# Designing a nanobody against a RelE/ParE family toxin

The target, a type II toxin-antitoxin system RelE/ParE family toxin from Flavobacteriaceae: MEINFTTSANISFEDEIEFILRKWNLDEVEKFMNLVDDFVNNLSKNPYLGKKSNKRAIRVFVISKQTTVIYKVFDDINRIDVLYFWNNKRNPKDLKKYII

The starting nanobody: QVQLQESGGGLVQPGGSLRLSCAASGSLSSFPLLGWYRQPPGKQREWVATINLKDITRYADSVKGRFAISRDNAKNTVYLQMNDLKPEDTAVYYCNAIGPRQMSWGQGTQVTVSS

Predicted complex (target, then binder):
């Protein structure tokens, strides 16, 4: 199944990388990239890997203690859109706009 | 896979300037984060500067105010303007492109600051 990263996903992804660079180092960026790669590979094989949300076709999957991925499945065109890389330390109220 | 190639390194005296370029074989607009890193002699590779999709720049404390990162998406090129160079800036400089699908490194360009 084809996986696409939206503009919002790319922006939130850069925020996660910049956080890691500022707080830790380049080695931790590489570890995070491995987690993202593992998620993308598993998601392509099993689009329903994540938990259902209240929004139609929107699912969430925790890739680490710090990051949750929000994505949408388009079964009819065999496509998955990754919508957002959510930082789990953020206010959960802000998450509602992506899943409700 | 995007290939990255740095250029513009060389030997320069303290207080001098250099401009590094990083040419990409394809579009850089799909990479949310572009940056420069350096490896001083006998040390680990360290972060220097990043520029994001919104052209917001960030710098390591050791280079802030002296270095400037920029990009030209039409030319698929990232730049590092280095001013007021110091001996501690001596390193191999690498450009890097980071996206959710991959991270790409250049081969590096040597910068030597010596009196």
């Amino acid at each position: 199944m084809e996986i696409n990263f939206t503009t919002s996903a790319n922006i939130s992804f850069e925020d996660e990388i910049e956080f890691i660079l500022r707080k830790w180092n380049l080695d931790e960026v590489e570890k995070f990239m491995n987690l993202v790669d593992d998620f993308v590979n598993n998601l392509s094989k099993n689009p329903y890997l994540g938990k259902k949300s209240n929004k139609r076709a929107i699912r969430v999957f925790v890739i680490s203690k710090q990051t949750t991925v929000i994505y949408k499945v388009f079964d009819d065109i065999n496509r998955i859109d990754v919508l957002y890389f959510w930082n789990n330390k953020r206010n959960p109220k802000d998450l509602k706009k992506y899943i409700i | 896979q995007v290939q990255l190639q740095e250029s513009g390194g060389g030997l320069v005296q303290p207080g001098g300037s250099l401009r590094l370029s990083c040419a990409a074989s394809g579009s850089l607009s799909s990479f949310p984060l572009l940056g420069w890193y350096r490896q001083p002699p006998g040390k680990q590779r360290e972060w220097v500067a990043t520029i994001n999709l919104k052209d917001i720049t960030r710098y390591a404390d050791s280079v802030k105010g002296r270095f400037a990162i920029s990009r030209d998406n039409a030319k698929n090129t990232v730049y590092l303007q280095m001013n007021d160079l110091k001996p501690e800036d001596t390193a191999v400089y690498y450009c890097n492109a980071i996206g959710p699908r991959q991270m790409s490194w250049g081969q590096g360009t040597q910068v030597t600051v010596s009196s």

The site is mostly helical. It includes the target's hydrophobic F13, I17, L21, L26 and M33, its acidic E14, D15 and E18, and the strand residues I3 and F5. Numbering is sequential along each chain, with no antibody scheme.

All structures and binding outcomes here are computed, and none comes from an experiment. Each round changes the parent sequence, meaning the best design so far, and is compared with it.

## CDR2 and CDR3 along the helices

Do L53D and I98S together improve predicted binding?

No, it falls. The binder's I98 lies against the target's F13, I17 and M33, whereas serine only grazes F13. Position 53 makes little contact as either residue. Lost hydrophobic packing is a likely cause, though the changes are not separated and binder R101 and M103 also lose contacts.

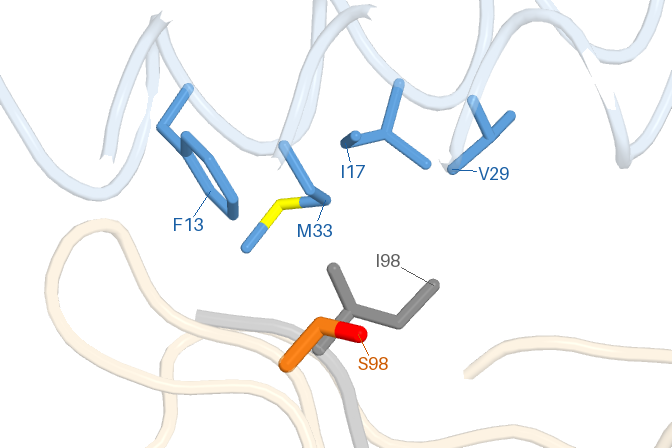
I98S near target F13, I17 and M33, with the old side chain gray, the new one orange and target residues blue. Only one of the repeated predictions is pictured each time, with dashes for its possible hydrogen bonds; only those that persist from model to model count as bonds in the text.

Is predicted binding up, down or flat after K54R?

Up. Lysine at this CDR2 position only brushes the target's I11, while arginine forms salt bridges with E14 and D15. Its broad guanidinium group probably suits the neighbouring carboxylates better. K54R joins the parent sequence.

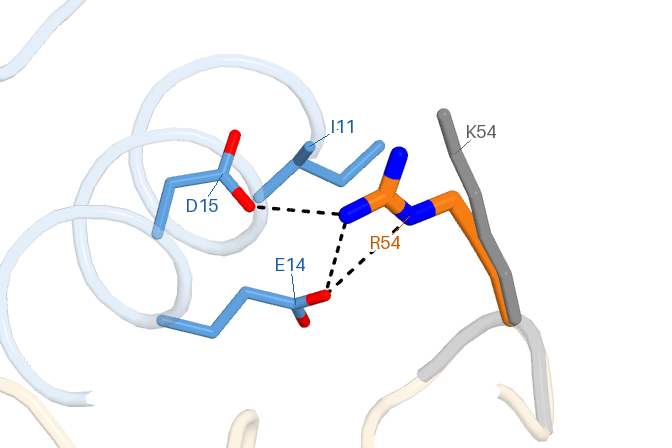
K54R with target I11, E14 and D15.

## The CDR3 tip and nearby loops

Is R101K predicted to enhance affinity, reduce it or leave it alone?

It is about neutral. Like arginine, lysine hydrogen-bonds to the backbone of the target's I3 and rests against F5. Either long, positive side chain seems able to do this job, and the parent keeps R101.

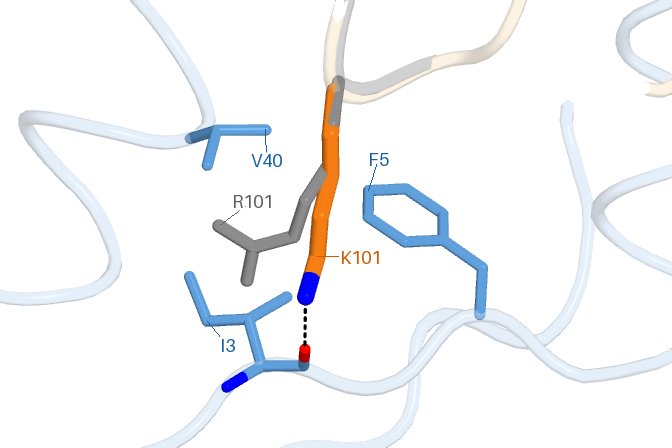
R101K with target I3, F5 and V40.

Does pairing P32D with I98P improve modelled binding?

No, it is far worse. In the parent, P32 of CDR1 meets the target's N10 and F13, and I98 covers the hydrophobic patch. The variant has no reliable placement on the target. Aspartate near the target's acidic E14 or a proline constraining CDR3 could be responsible.

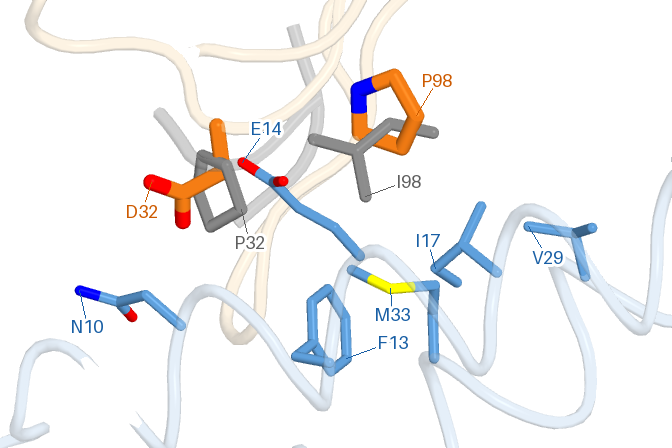
P32D and I98P with target N10, F13, E14, I17 and M33.

Which way does predicted binding move after G99D and R101D?

Down. Position 99 only skims the target's F13 and M33, before and after. Aspartate at 101 loses the hydrogen bond to target I3 and hardly reaches F5, while binder I98 slips off target I17. A short carboxylate is a poor substitute for a long hydrogen-bond donor, though G99D may share the blame.

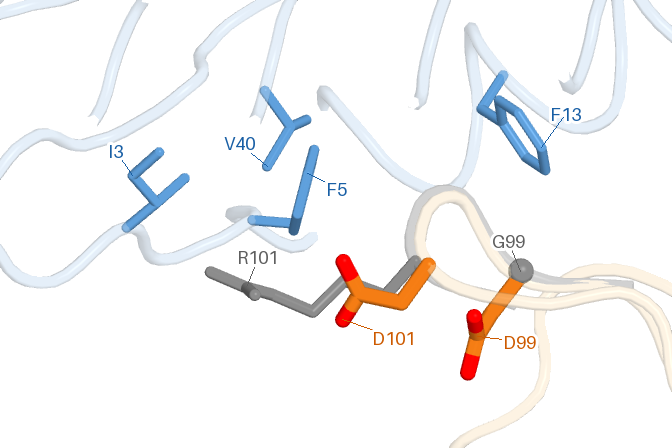
R101D and G99D with target I3, F5, F13 and V40.

What is the expected effect of R101S on affinity?

It reduces it. Serine keeps no stable contact with the target, giving up both the I3 backbone bond and the packing on F5. It is probably too short to reach the strand, and a new contact between binder Y37 and target L21 does not compensate.

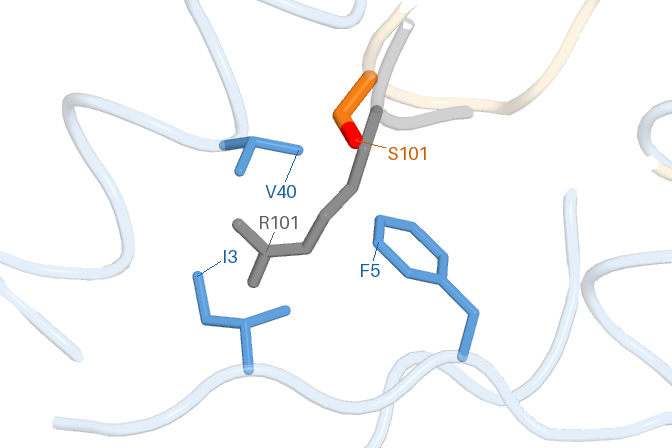
R101S with target I3, F5 and V40.

Does P100W make a better binder in the prediction?

No, a much poorer one. The binder's proline nestles among the target's F5, F13 and F85, but tryptophan keeps only F5. Binder R101 also leaves target I3 and F5 for D37 and N41. This suggests that the large ring fits badly and displaces the loop tip.

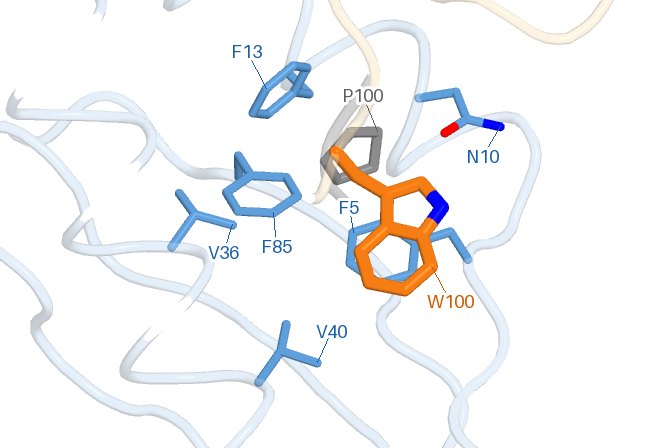
P100W with target F5, F13 and F85.

## CDR1 and CDR2 beside E14 and E18

Does predicted binding rise, fall or hold after L33F and T50L?

It falls sharply. In the parent, L33 sits against the target's I17 and E18, and T50 lightly touches E18 and L21. With both enlarged, no dependable binding arrangement emerges. Crowding is plausible, but there are no new contacts to confirm it.

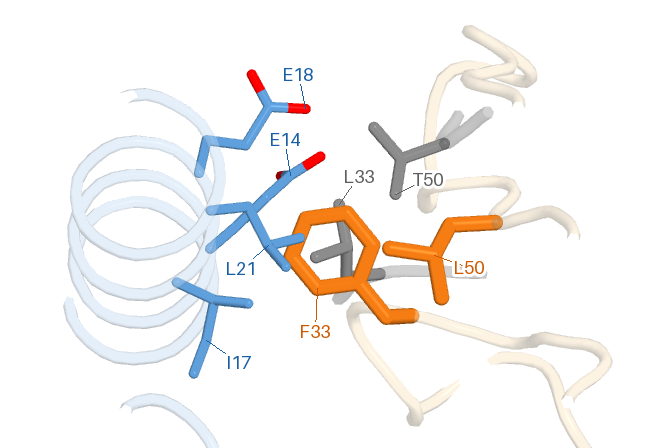
L33F and T50L with target E14, I17, E18 and L21.

How should N52T be classed for predicted affinity?

As strongly affinity-reducing. Threonine still touches the target's E14 but lacks asparagine's hydrogen bond to it. Binder W47 also loses target L21, and R101 loses its bond to target I3. The shorter, branched side chain may disturb how the whole nanobody sits.

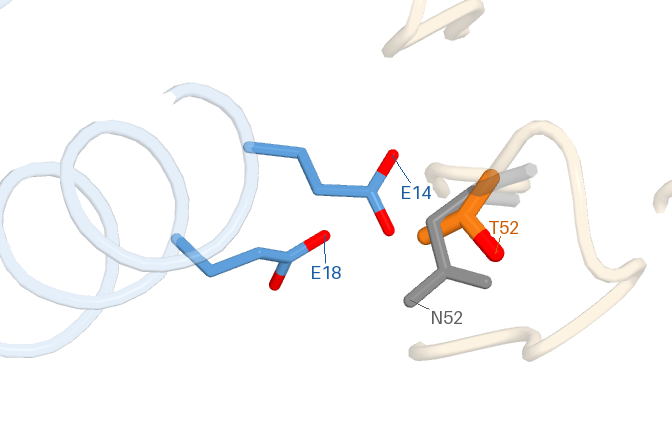
N52T with target E14 and E18.

Are P32N and R101L together a predicted improvement?

No, a large regression. Asparagine at 32 gains hydrogen bonds to the target's N10, including its backbone, and lies against F13 and E14. Leucine at 101 touches target F5 and V40 but cannot donate the side-chain bond to I3. That loss may outweigh the gains, although this pair cannot establish it.

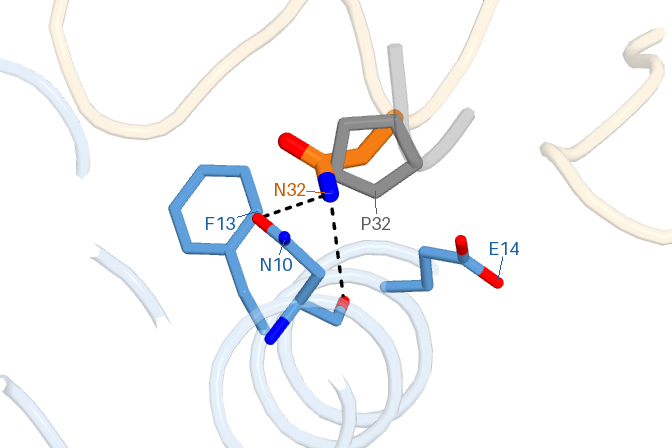
P32N with target N10, F13 and E14.

## The hydrophobic patch and its acidic border

Up, down or flat: where does I98F take modelled binding?

Far down. Phenylalanine keeps the target's I17 and M33 and reaches V29, but loses F13. Binder R54 also loses its salt bridge to target D15. The patch appears to need the right shape as well as a hydrophobic side chain.

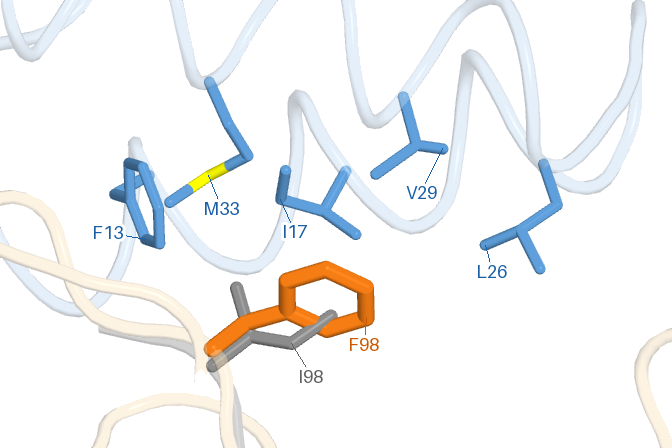
I98F with target F13, I17, V29 and M33.

Does R54L enhance or reduce predicted affinity, or neither?

It reduces it. Leucine settles against the target's I11 but gives up the salt bridges to E14 and D15. Elsewhere, some contacts form and binder R101 loses its bond to target I3. Together with K54R, this suggests that pairing with the acids is worth more than covering I11.

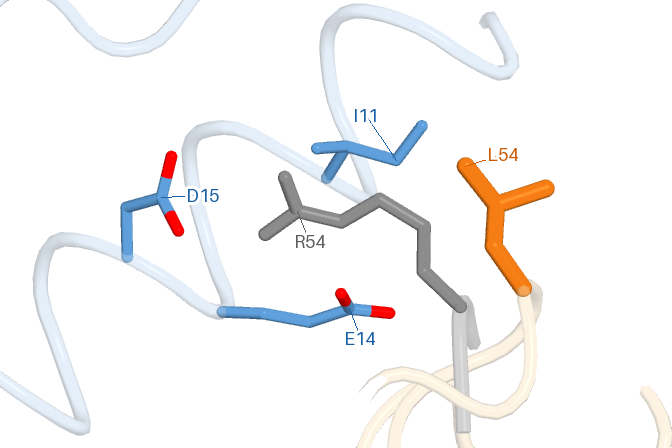
R54L with target I11, E14 and D15.

Do L33V and G99N improve computed binding?

Yes, they do. Valine keeps the target's I17 and trades E18 for E14, while position 99 still only grazes target F13 and M33. Binder Y37 gains target L21, and binder M103 gains target V29. The nanobody may seat better, but neither change can be credited alone. Both enter the parent sequence.

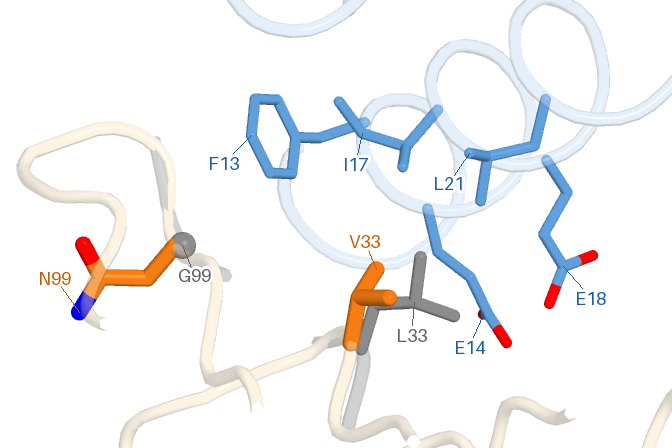
L33V and G99N with target F13, E14, I17 and E18.

## The strand contact and the polar face of the helix

Where does predicted binding go with N52V and R101W?

Steeply down. The parent's N52 hydrogen-bonds to the target's E14, and its R101 to the I3 backbone. Valine has no side-chain donor and tryptophan is bulky and rigid, so either could be at fault. The modelled complex is too uncertain to tell.

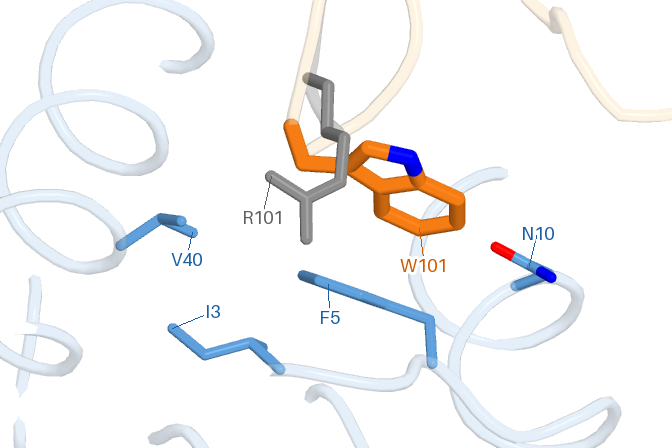
R101W with target I3, F5, N10 and V40.

Is R101G expected to be affinity-enhancing, affinity-reducing or neutral?

Affinity-reducing. Without a side chain, position 101 loses its hold on the target's I3 and F5, and binder I98 comes away from target I17. As with serine, the likely problem is lack of reach.

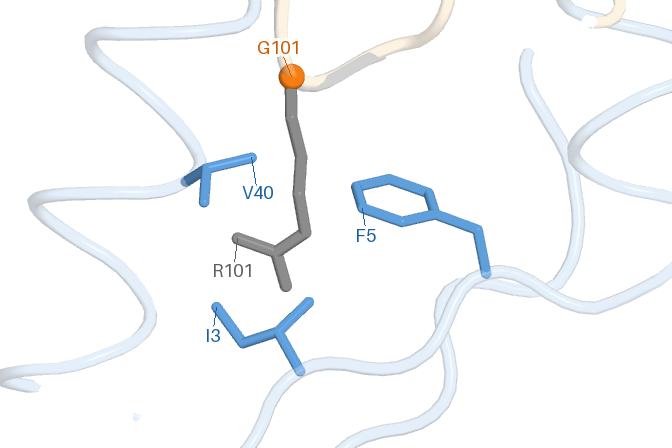
R101G with target I3, F5 and V40.

Does combining P32N with R58N improve predicted binding?

Yes, it is an improvement. Asparagine at 32 keeps proline's contact with the target's F13 and E14 and adds hydrogen bonds to N10 and E14. R58N gives up a salt bridge to target E18 but removes a positive charge near target R22. Either could help, and the gain comes despite lost contacts, including binder N52's bond to target E14.

Both changes are carried forward. The earlier drop with P32N and R101L now points more towards R101L, though the parent was different.

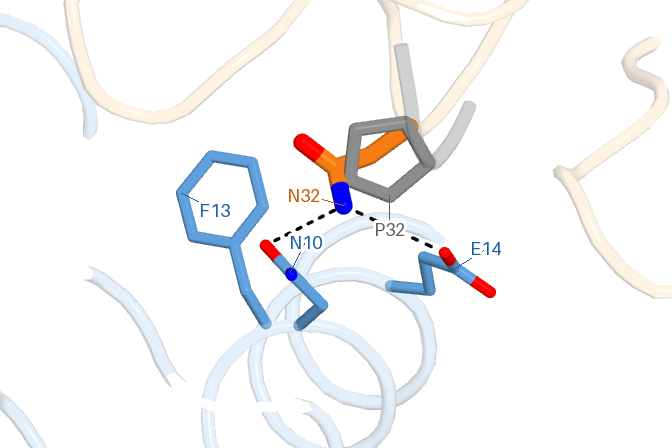
P32N with target N10, F13 and E14.

## Around M33, F13 and I17

Is modelled binding higher, lower or level after M103F?

About level. Methionine in CDR3 lies against the target's E30 and M33, and phenylalanine adds V29. Meanwhile, binder R101 trades target F5 for V40. There seems to be room for a ring here but no clear benefit, so M103 stays.

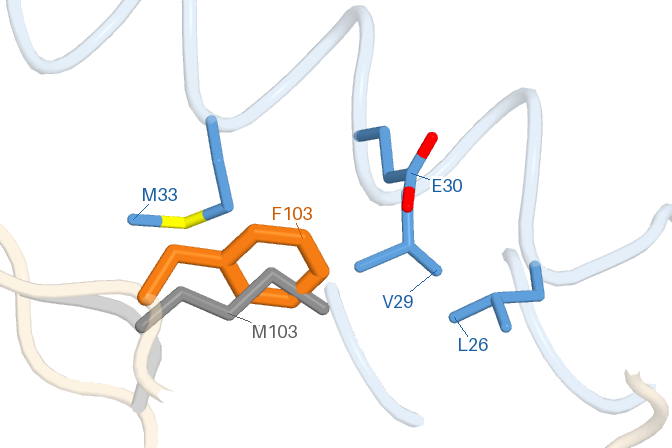
M103F with target V29, E30 and M33.

What do N32K and P100Q do to predicted affinity?

They reduce it greatly. Lysine at 32 touches the target's N10, F13 and E14 without asparagine's hydrogen bonds. Glutamine at 100 keeps target F5 and F13, adds F85 and bonds to N10. However, binder R101 moves from target I3 and F5 towards D37, V40 and N41, much as with P100W. Proline may hold the loop tip in place, though N32K could also contribute.

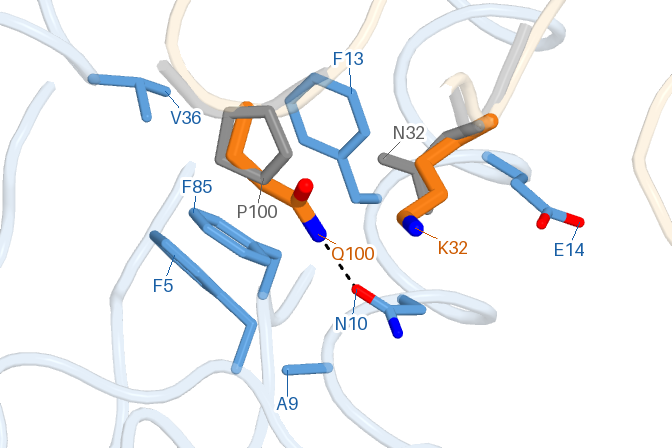
P100Q and N32K with target F5, N10, F13, E14 and F85.

Does V33I improve on the parent's predicted binding?

No, it is neither clearly better nor worse. Isoleucine keeps valine's contacts with the target's E14 and I17 and adds E18, while binder I98 loses target I17. Gain and loss may cancel, and V33 stays.

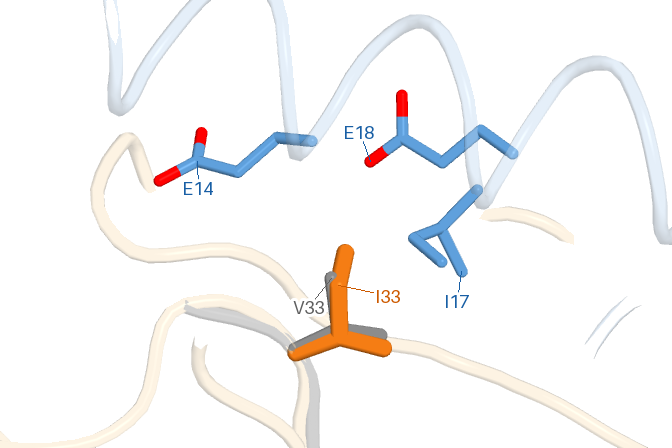
V33I with target E14, I17 and E18.

## What the target wants from a binder

The best design carries P32N, L33V, K54R, R58N and G99N. It is predicted to bind far better than the start, with a confidently modelled interface.

Its sequence: QVQLQESGGGLVQPGGSLRLSCAASGSLSSFNVLGWYRQPPGKQREWVATINLRDITNYADSVKGRFAISRDNAKNTVYLQMNDLKPEDTAVYYCNAINPRQMSWGQGTQVTVSS

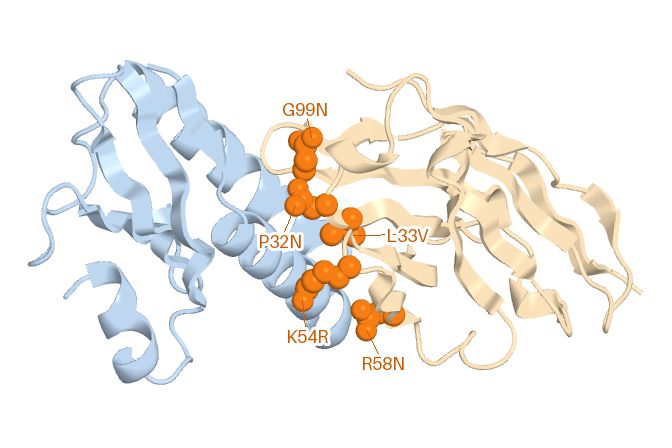
The final complex, with the target pale blue, the binder pale orange and side chains that differ from the start as orange spheres.

In CDR3, the predictions favor isoleucine at 98 against the target's F13, I17 and M33, and proline at 100 against its F5 and F13. Position 101 needs a long donor, arginine or lysine, to reach the target's I3 backbone. Methionine and phenylalanine both suit 103.

Along the target's acidic stretch, they favor arginine at binder position 54, paired with E14 and D15. They also favor asparagine at 52, which in the final model touches target E14 and hydrogen-bonds to E18. Valine or isoleucine fits at 33. Asparagines at 32, 58 and 99 are supported only as parts of paired changes, with N32 bonding to target N10 and E14. The binder's framework residues Y37, R45 and W105 cover target L26, and W47 covers L21, though none was varied.

The predictions argue against bulky rings at binder positions 98 and 100, threonine at 52, leucine at 54 and short side chains at 101. New contacts alone are a poor guide, since several variants gain them and still fare worse, often while losing the bond to the target's I3 backbone.